Designing an antibody against a Thioalkalivibrio DUF3006 protein

The surface covered by this antibody Fv consists of short strands, loops and helical turns, where exposed hydrophobic side chains lie among glutamates and arginines. It belongs to a DUF3006 domain-containing protein from an unclassified Thioalkalivibrio. All structures and binding effects described here are computed, and none has been tested experimentally.

Target: MSIDKPERGMVDAFEGEWARVIMGEPGYESAQIVPRARLPEDTRVGDVMRVWCPKDVPLEQAAFQFDEQETAEARRRIRSKLDRLRQRQT

Starting design: VH: QVQLQQSGAELSKPGASVKMSCKASGYTFTSFSMHWIKQRPGQGLEWIGYISPHDGKTEYNQNFKDKATLTADKSSSTAYMELSSLTSEDSAVYYCARNNYGLDYWGQGTTLTVSS VL: DIQLTQSPSSLAVSAGDNVTMSCKSSQSLFFETFNKNALAWYQQKPGQSPKLLIYWASTRQSGVPDRFTGSGSGTDFTLTISRVQVEDLAIYYCHQLPKGSTFGGGTKLEIK

Backbone model:
């Protein structure tokens, strides 16, 4: 038995008990809806998760783990884009 | 297999309180919210509220805010509902149900009879 | 608050018939964030707990026969049961969840 690498999931939105998670790498993303309770406590929009979904098992049975490194990297990319936009709009 | 086992029938007097339970098995209790539903004899389904066991978050139907209190115990995988200041209008079957992409598993119901 | 109005309140049909029942919402149940209509259908047979049939308006829950079909969008939703069986005797409820939670009043299906 080999352990598969986890998939990347970025939390994009909340509505009540539901979350939208953008699965996959940039450029190959798909949006998925999962119960909010499946996500780690205190999850916020913009958080990036490691997602373990066993083969042939629905996403609602996947494990979600906060990825501190990827979350920080994603937020740095957003900040850099905003800084460039402010400089251009002077 | 997912199973929700509710506590047994209750007979109570007006003005009292009652606490009923819903024990979950066959799935990760903290990964799904638990909803509670009231059904009076011969009547439809009325939503009471839910609790998210992993963080204790609750939401209530406005009509039940001063009537019902929802709690959960992660260590025993058990959700609880307490009903206070009982009246005959509280006589009903009460269901717990797990929310996934809808209320996909339901308990067998707890019958509460409030008699003077 | 969202109100769900089901019609008819009851109906009686013969085994083998096709049956259609309606659920109308006072507000749209289409959630642009999720690109889904947040409506579910439940079956409650006499003396039993409710059972989920359909979620997201048209997706059948696992184990539900394909003769149960959910359709509709926005404010108007329909449950269709083709080739009704005697065991389909039940009350059918519609339900919405992300904007609070609301059940419709139910449609009672009887088999002649």
């Amino acid at each position: 038995m080999s352990i598969d690498k986890p998939e990347r999931g970025m939390v994009d939105a909340f509505e009540g008990e539901w979350a939208r998670v953008i699965m996959g790498e940039p450029g190959y993303e798909s949006a998925q809806i999962v119960p909010r309770a499946r996500l780690p406590e205190d999850t916020r929009v913009g958080d990036v998760m490691r997602v373990w979904c066993p083969k042939d098992v629905p996403l609602e049975q996947a494990a979600f783990q906060f990825d501190e490194q990827e979350t920080a990297e994603a937020r740095r990319r957003i900040r850099s884009k905003l800084d460039r936009l402010r400089q251009r709009q002077t | 297999q997912v199973q929700l086992q509710q506590s047994g029938a209750e007979l109570s007097k007006p003005g009292a309180s009652v606490k009923m339970s819903c024990k979950a098995s066959g799935y990760t209790f903290t990964s799904f919210s638990m909803h509670w539903i009231k059904q009076r004899p011969g009547q439809g389904l009325e939503w009471i509220g839910y609790i998210s066991p992993h963080d204790g978050k609750t939401e209530y139907n406005q009509n039940f805010k001063d009537k019902a209190t929802l709690t959960a115990d992660k260590s025993s995988s058990t959700a609880y509902m307490e009903l206070s200041s009982l009246t005959s209008e509280d006589s009903a079957v009460y269901y717990c149900a797990r929310n996934n992409y809808g209320l996909d598993y339901w308990g067998q119901g707890t019958t509460l009879t409030v008699s003077s | 608050d969202i109100q769900l109005t089901q019609s008819p309140s009851s109906l009686a049909v013969s085994a083998g018939d096709n049956v259609t029942m309606s659920c109308k919402s006072s507000q749209s149940l289409f959630f642009e964030t999720f690109n889904k209509n947040a409506l579910a259908w439940y079956q409650q047979k006499p003396g039993q707990s409710p059972k989920l049939l359909i979620y997201w308006a048209s997706t059948r829950q696992s184990g539900v026969p394909d003769r149960f079909t959910g359709s509709g969008s926005g404010t108007d939703f329909t449950l269709t049961i083709s080739r009704v069986q005697v065991e389909d005797l039940a009350i059918y409820y519609c339900h919405q969840l992300p904007k609070g939670s609301t059940f419709g009043g139910g449609t009672k299906l009887e088999i002649k």

Numbering runs sequentially along each chain, and the starting design serves as the first lead.

Round 1 combines heavy-chain S31→D/S33→A/D55→N with light-chain F31→R. The original residues contact target R38, E17, E41 and E15, respectively. The set is predicted to diminish binding, and the antibody cannot be placed reliably. Alanine cannot make the serine's hydrogen bond to E17, but no single substitution can be blamed.

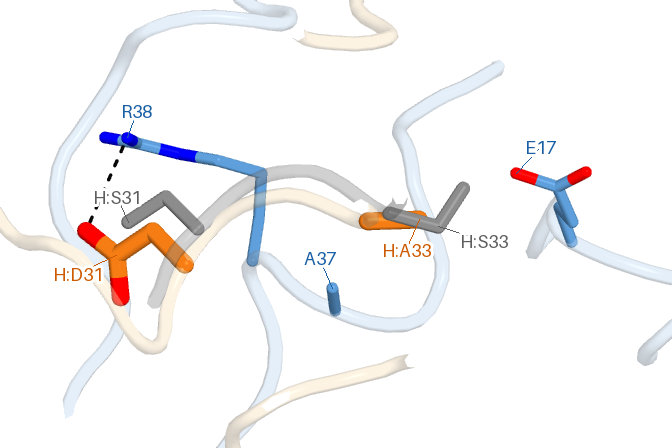
Heavy-chain S31→D/S33→A near target E17, A37 and R38, with old side chains gray, new ones orange and target residues blue. Only one of the repeated predictions is pictured each time, with dashes for its possible hydrogen bonds; the description keeps to bonds found in a majority of the models.

Round 2 tries heavy-chain S52→R/Y101→I. S52 only grazes target A37, whereas Y101, in CDR-H3, lies against target W18, I33, V34, P35 and E60 and hydrogen-bonds to the I33 backbone. The pair scores below the lead, with no dependable binding mode. Isoleucine may be too short for this largely hydrophobic patch, or arginine too bulky.

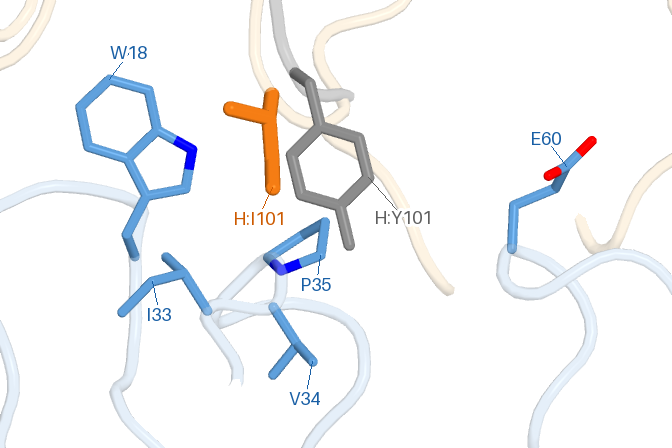
Heavy-chain Y101→I beside target W18, I33, V34, P35 and E60.

In round 3, heavy-chain N99→K/N100→S replaces a hydrogen-bond partner of target E17 and a contact with target E60. It comes out behind in the prediction, and its placement is uncertain. Lysine complements glutamate in charge, but the asparagines may offer a better fit.

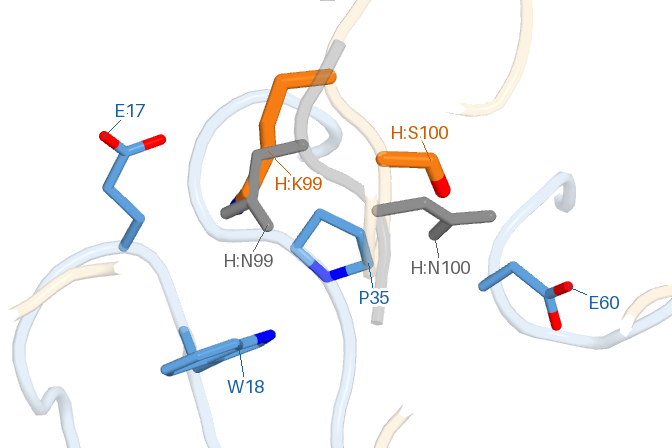
Heavy-chain N99→K/N100→S near target E17, W18, P35 and E60.

Round 4, heavy-chain Y101→F/G102→L, removes the tyrosine's hydroxyl and enlarges a glycine that brushes target W18. The change is predicted to be damaging and yields no convincing complex. The loop may lack room for leucine, although the two effects are not separated.

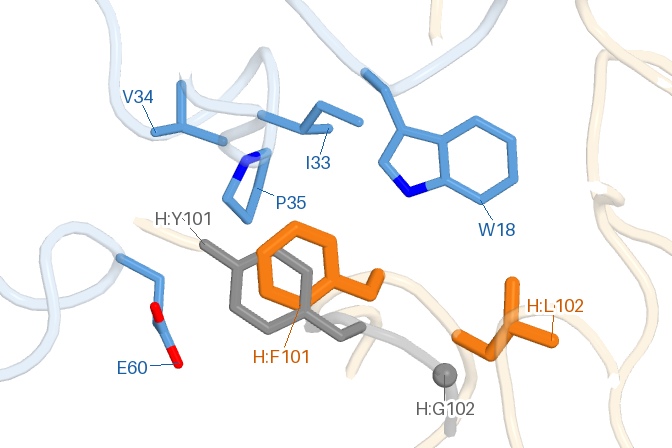
Heavy-chain Y101→F/G102→L beside target W18, I33, V34, P35 and E60.

Round 5 pairs heavy-chain H54→K with light-chain F31→K. The histidine rests on target A37 and E41, the phenylalanine on target E15. Together they are predicted to boost binding and become the current lead. Heavy-chain K54 hydrogen-bonds to the backbone of target A37 and L39, light-chain K31 stays against E15, and light-chain T33 gains a hydrogen bond to E15. Both lysines sit near glutamates, so either may contribute.

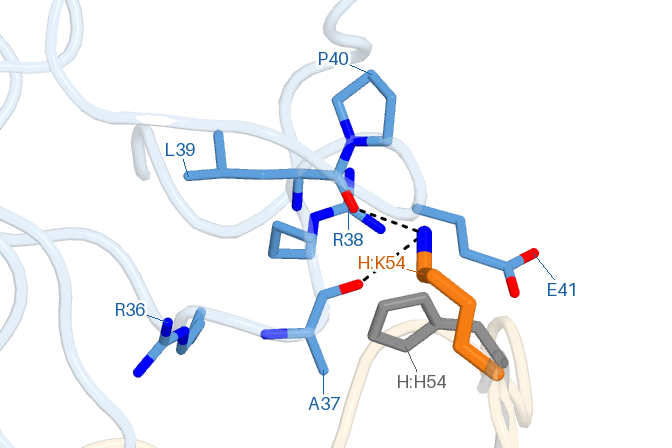
Heavy-chain H54→K beside target R36 through E41.

Round 6 introduces heavy-chain S31→G/S33→D/Y101→M, replacing hydrogen-bond partners of target R38, E17 and the I33 backbone. It scores above the current lead and is carried forward. Methionine covers the hydrophobic patch, and heavy-chain F32 now meets target P35 and R38, perhaps helped by the adjacent glycine. Yet all three hydrogen bonds disappear and heavy-chain D33 faces the like-charged E17, so the contacts explain the gain poorly.

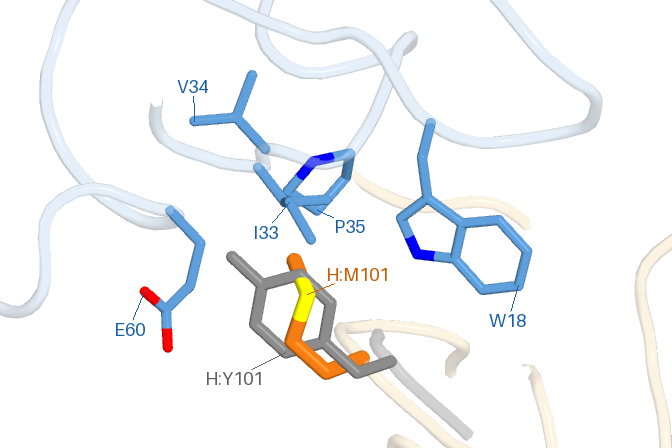
Heavy-chain Y101→M beside target W18, I33, V34, P35 and E60.

Round 7, heavy-chain F32→W, enlarges the CDR-H1 ring lying on target P35 and R38. It is predicted to be advantageous and is kept. Tryptophan also reaches target Q61, while heavy-chain N100 gains a hydrogen bond to target E60. The broader ring probably fits better against the proline and the long arginine side chain.

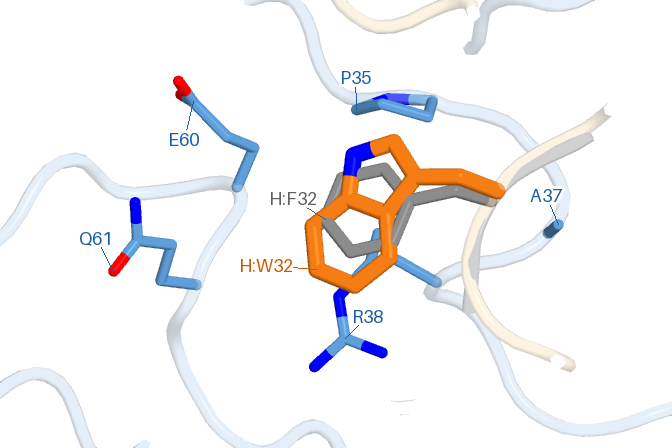
Heavy-chain F32→W among target P35, A37, R38, E60 and Q61.

Round 8 tests heavy-chain N100→D, at the asparagine bonded to target E60. The variant scores below the current lead. Its backbone hydrogen bond to target W18 survives, but the E60 bond is gone. Aspartate has almost the same shape as asparagine, so the likely cause is trading a hydrogen-bond donor for a repelling charge.

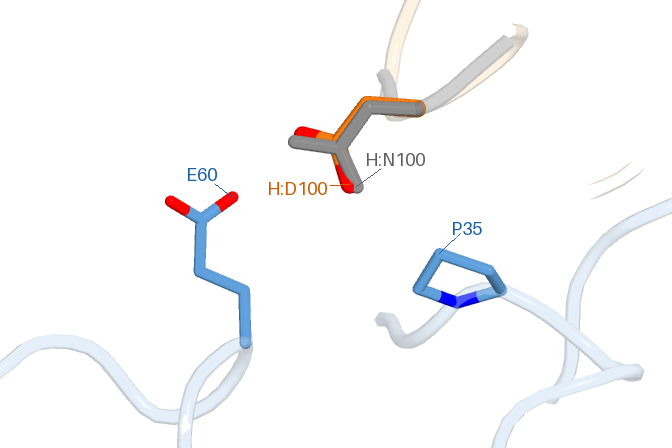
Heavy-chain N100→D near target P35 and E60.

Round 9 joins heavy-chain Y50→W, which lies against target E17, to light-chain L97→I, against target W18. Binding is predicted to diminish sharply. Both replacements keep the same partners, so the contacts do not reveal why.

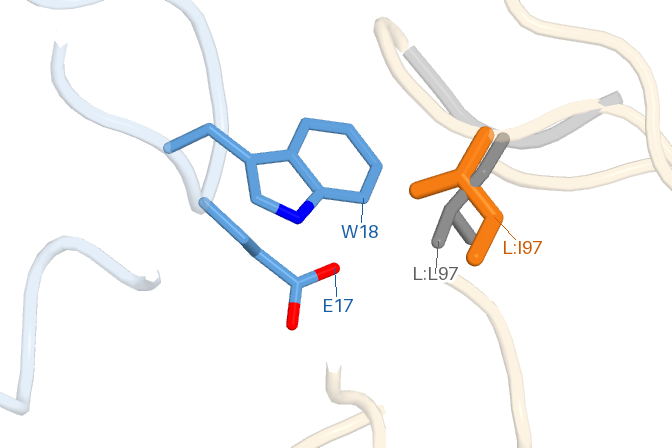
Light-chain L97→I near target E17 and W18.

Round 10 combines heavy-chain T30→S/G31→Q/Y50→R with light-chain T33→V. The first two positions skim the target around A37, Y50 touches E17, and T33 hydrogen-bonds to E15. The set comes out behind in the prediction, although glutamine bonds to target R38 and arginine forms a salt bridge with E17. Valine loses the E15 bond and heavy-chain W32 leaves target P35, losses that may outweigh the additions.

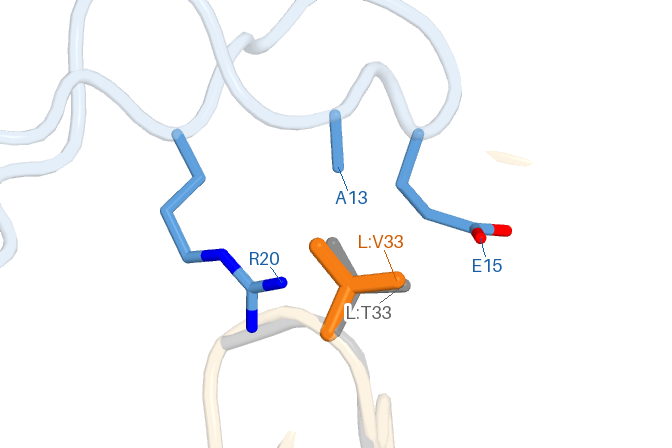
Light-chain T33→V beside target A13, E15 and R20.

Round 11 changes only the ring against target E17, with heavy-chain Y50→I. This is predicted to be damaging. Isoleucine hardly reaches E17, heavy-chain W32 slips off target P35, and heavy-chain D55 and E59 approach target glutamates. Tyrosine's particular shape may help position the antibody.

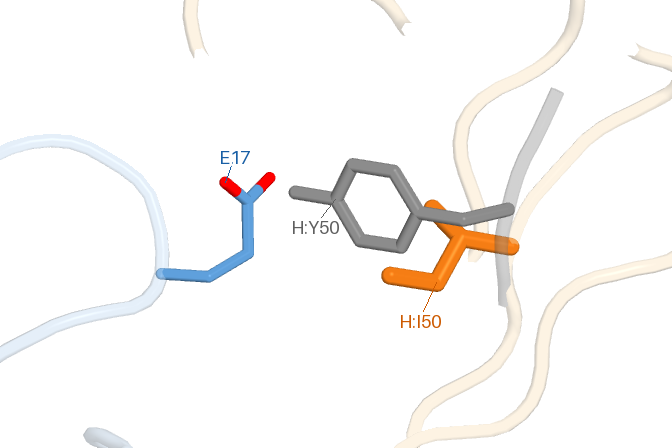
Heavy-chain Y50→I beside target E17.

Round 12 brings heavy-chain K57→S/M101→F together with light-chain E32→S/L97→Q. K57 has no consistent partner, M101 covers the hydrophobic patch, E32 grazes target R20, and L97 touches target W18. The combination comes out ahead in the prediction and becomes the current lead. The new residues keep the same partners, and light-chain P98 gains contact with target E15. A rigid ring may fill the patch better than methionine, but the credit cannot be divided.

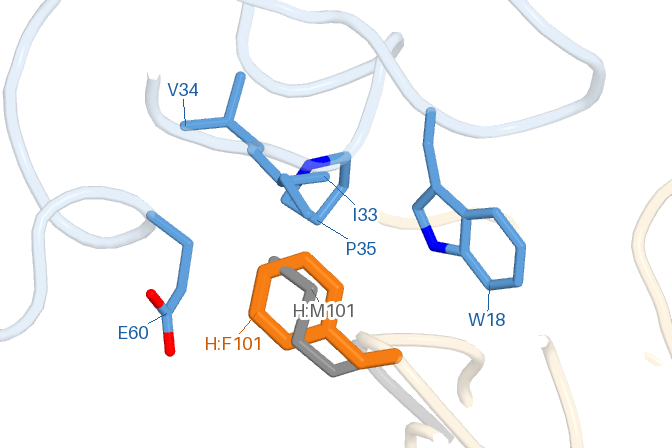
Heavy-chain M101→F beside target W18, I33, V34, P35 and E60.

Round 13 is heavy-chain T28→Y/G31→Y/F101→L, changing two residues that skim target R38 and the ring on the patch. It scores far below the current lead. The tyrosines reach target P54 and A63, but leucine retains only I33, and heavy-chain H35 loses its hydrogen bond to target E17. New peripheral contacts apparently cannot replace central ones.

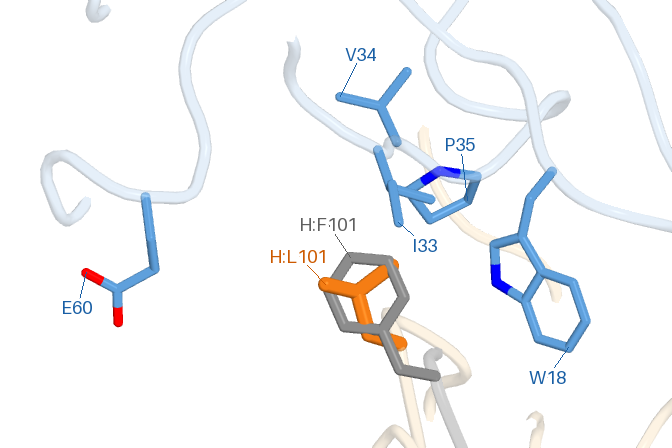
Heavy-chain F101→L beside target W18, I33, V34, P35 and E60.

Round 14, light-chain K31→D, reverses a charge that now only brushes target E15. It is predicted to diminish binding greatly, leaving no trustworthy placement. Repulsion from E15 is the likely reason, since charges act even without close contact.

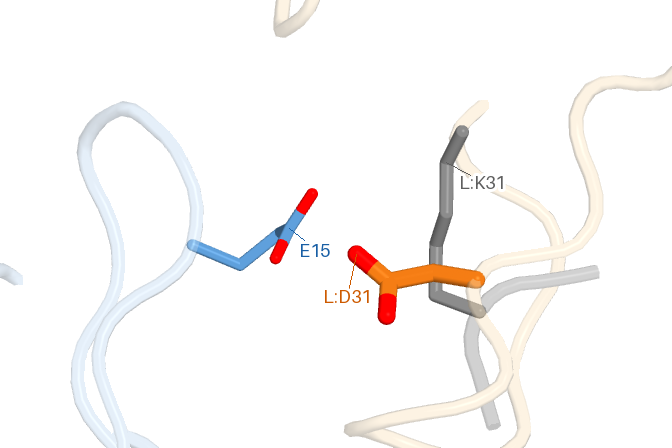
Light-chain K31→D near target E15.

Round 15 restores a hydroxyl to the ring on the patch, with heavy-chain F101→Y. The substitution is predicted to be tolerated, with essentially no change, and the lead keeps phenylalanine. Tyrosine adds hydrogen bonds to target E60 and the I33 backbone, which may merely repay the cost of removing water from the hydroxyl. This equivalence casts suspicion on G102→L in round 4, though the background differs.

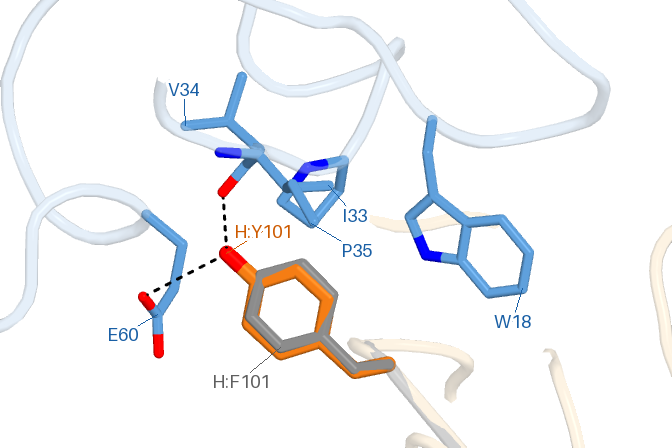
Heavy-chain F101→Y beside target W18, I33, V34, P35 and E60.

Round 16 tries heavy-chain G31→F/K54→H, replacing the glycine near target R38 and the lysine bonded to the A37 and L39 backbone. It comes out far behind in the prediction. Phenylalanine touches R38, but histidine makes neither backbone bond, and heavy-chain N100 loses its bond to target E60. Both the shorter reach at 54 and added bulk at 31 could be responsible.

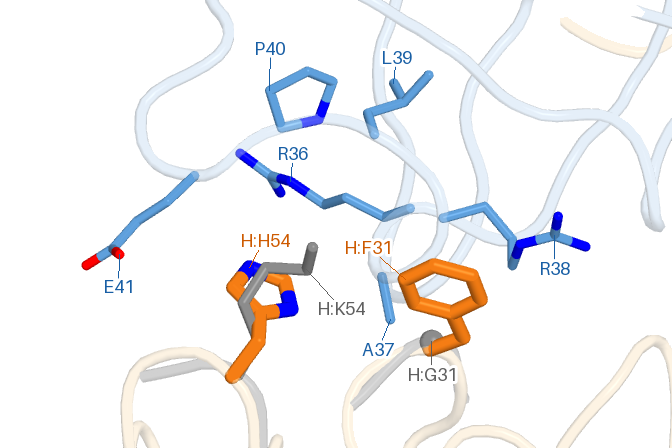
Heavy-chain G31→F/K54→H near target R36 through E41.

Round 17, heavy-chain D33→S/Y50→H, alters two residues lying against target E17. The pair scores below the current lead, even though both newcomers hydrogen-bond to E17 and a like-charge pairing disappears. The contacts leave this unexplained, though every variant lacking Y50 has fallen behind.

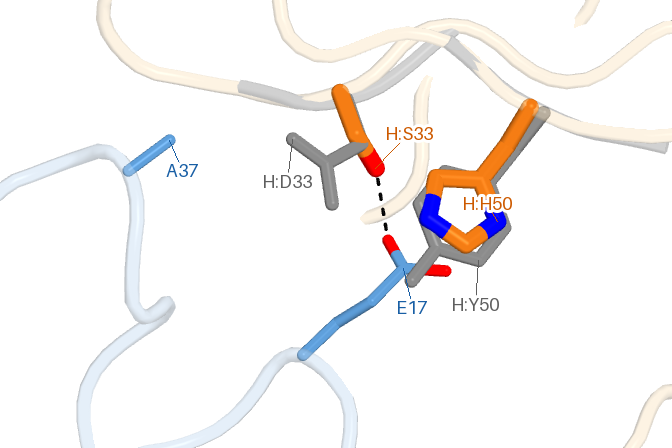
Heavy-chain D33→S/Y50→H near target E17 and A37.

The best design overall is the round 12 lead, which scores far above the start and has a confidently modeled interface. It carries heavy-chain S31→G/F32→W/S33→D/H54→K/K57→S/Y101→F and light-chain F31→K/E32→S/L97→Q.

Final design: VH: QVQLQQSGAELSKPGASVKMSCKASGYTFTGWDMHWIKQRPGQGLEWIGYISPKDGSTEYNQNFKDKATLTADKSSSTAYMELSSLTSEDSAVYYCARNNFGLDYWGQGTTLTVSS VL: DIQLTQSPSSLAVSAGDNVTMSCKSSQSLFKSTFNKNALAWYQQKPGQSPKLLIYWASTRQSGVPDRFTGSGSGTDFTLTISRVQVEDLAIYYCHQQPKGSTFGGGTKLEIK

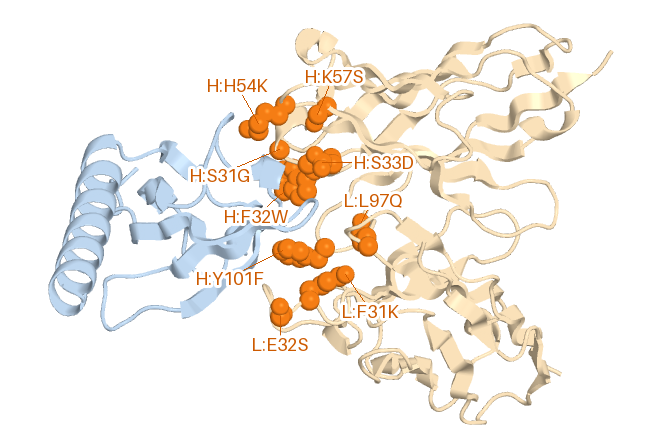
The final complex, with the target pale blue, the binder pale orange and side chains that differ from the start shown as orange spheres.

The predictions favor a binder that covers the target's W18, I33, V34 and P35 with phenylalanine or tyrosine at heavy-chain 101, and P35 and R38 with tryptophan at heavy-chain 32. Light-chain F34 and W56, never varied, complete this aromatic cover. Around it, the preferred design meets target E17 with heavy-chain H35, Y50 and N99, target E60 with heavy-chain N100, and target E15 with light-chain T33 and nearby K31. Lysine at heavy-chain 54 reaches the target's A37 and L39 backbone.

The predictions argue against aspartate at heavy-chain 100 or light-chain 31, although it is accommodated at heavy-chain 33, and against replacing heavy-chain Y50. Branched aliphatic residues at heavy-chain 101 and bulky ones at heavy-chain 31 or 102 are also suspect, but were tried only in combinations. Extra hydrogen bonds or salt bridges do not by themselves improve predicted binding, so preserving the central packing comes first.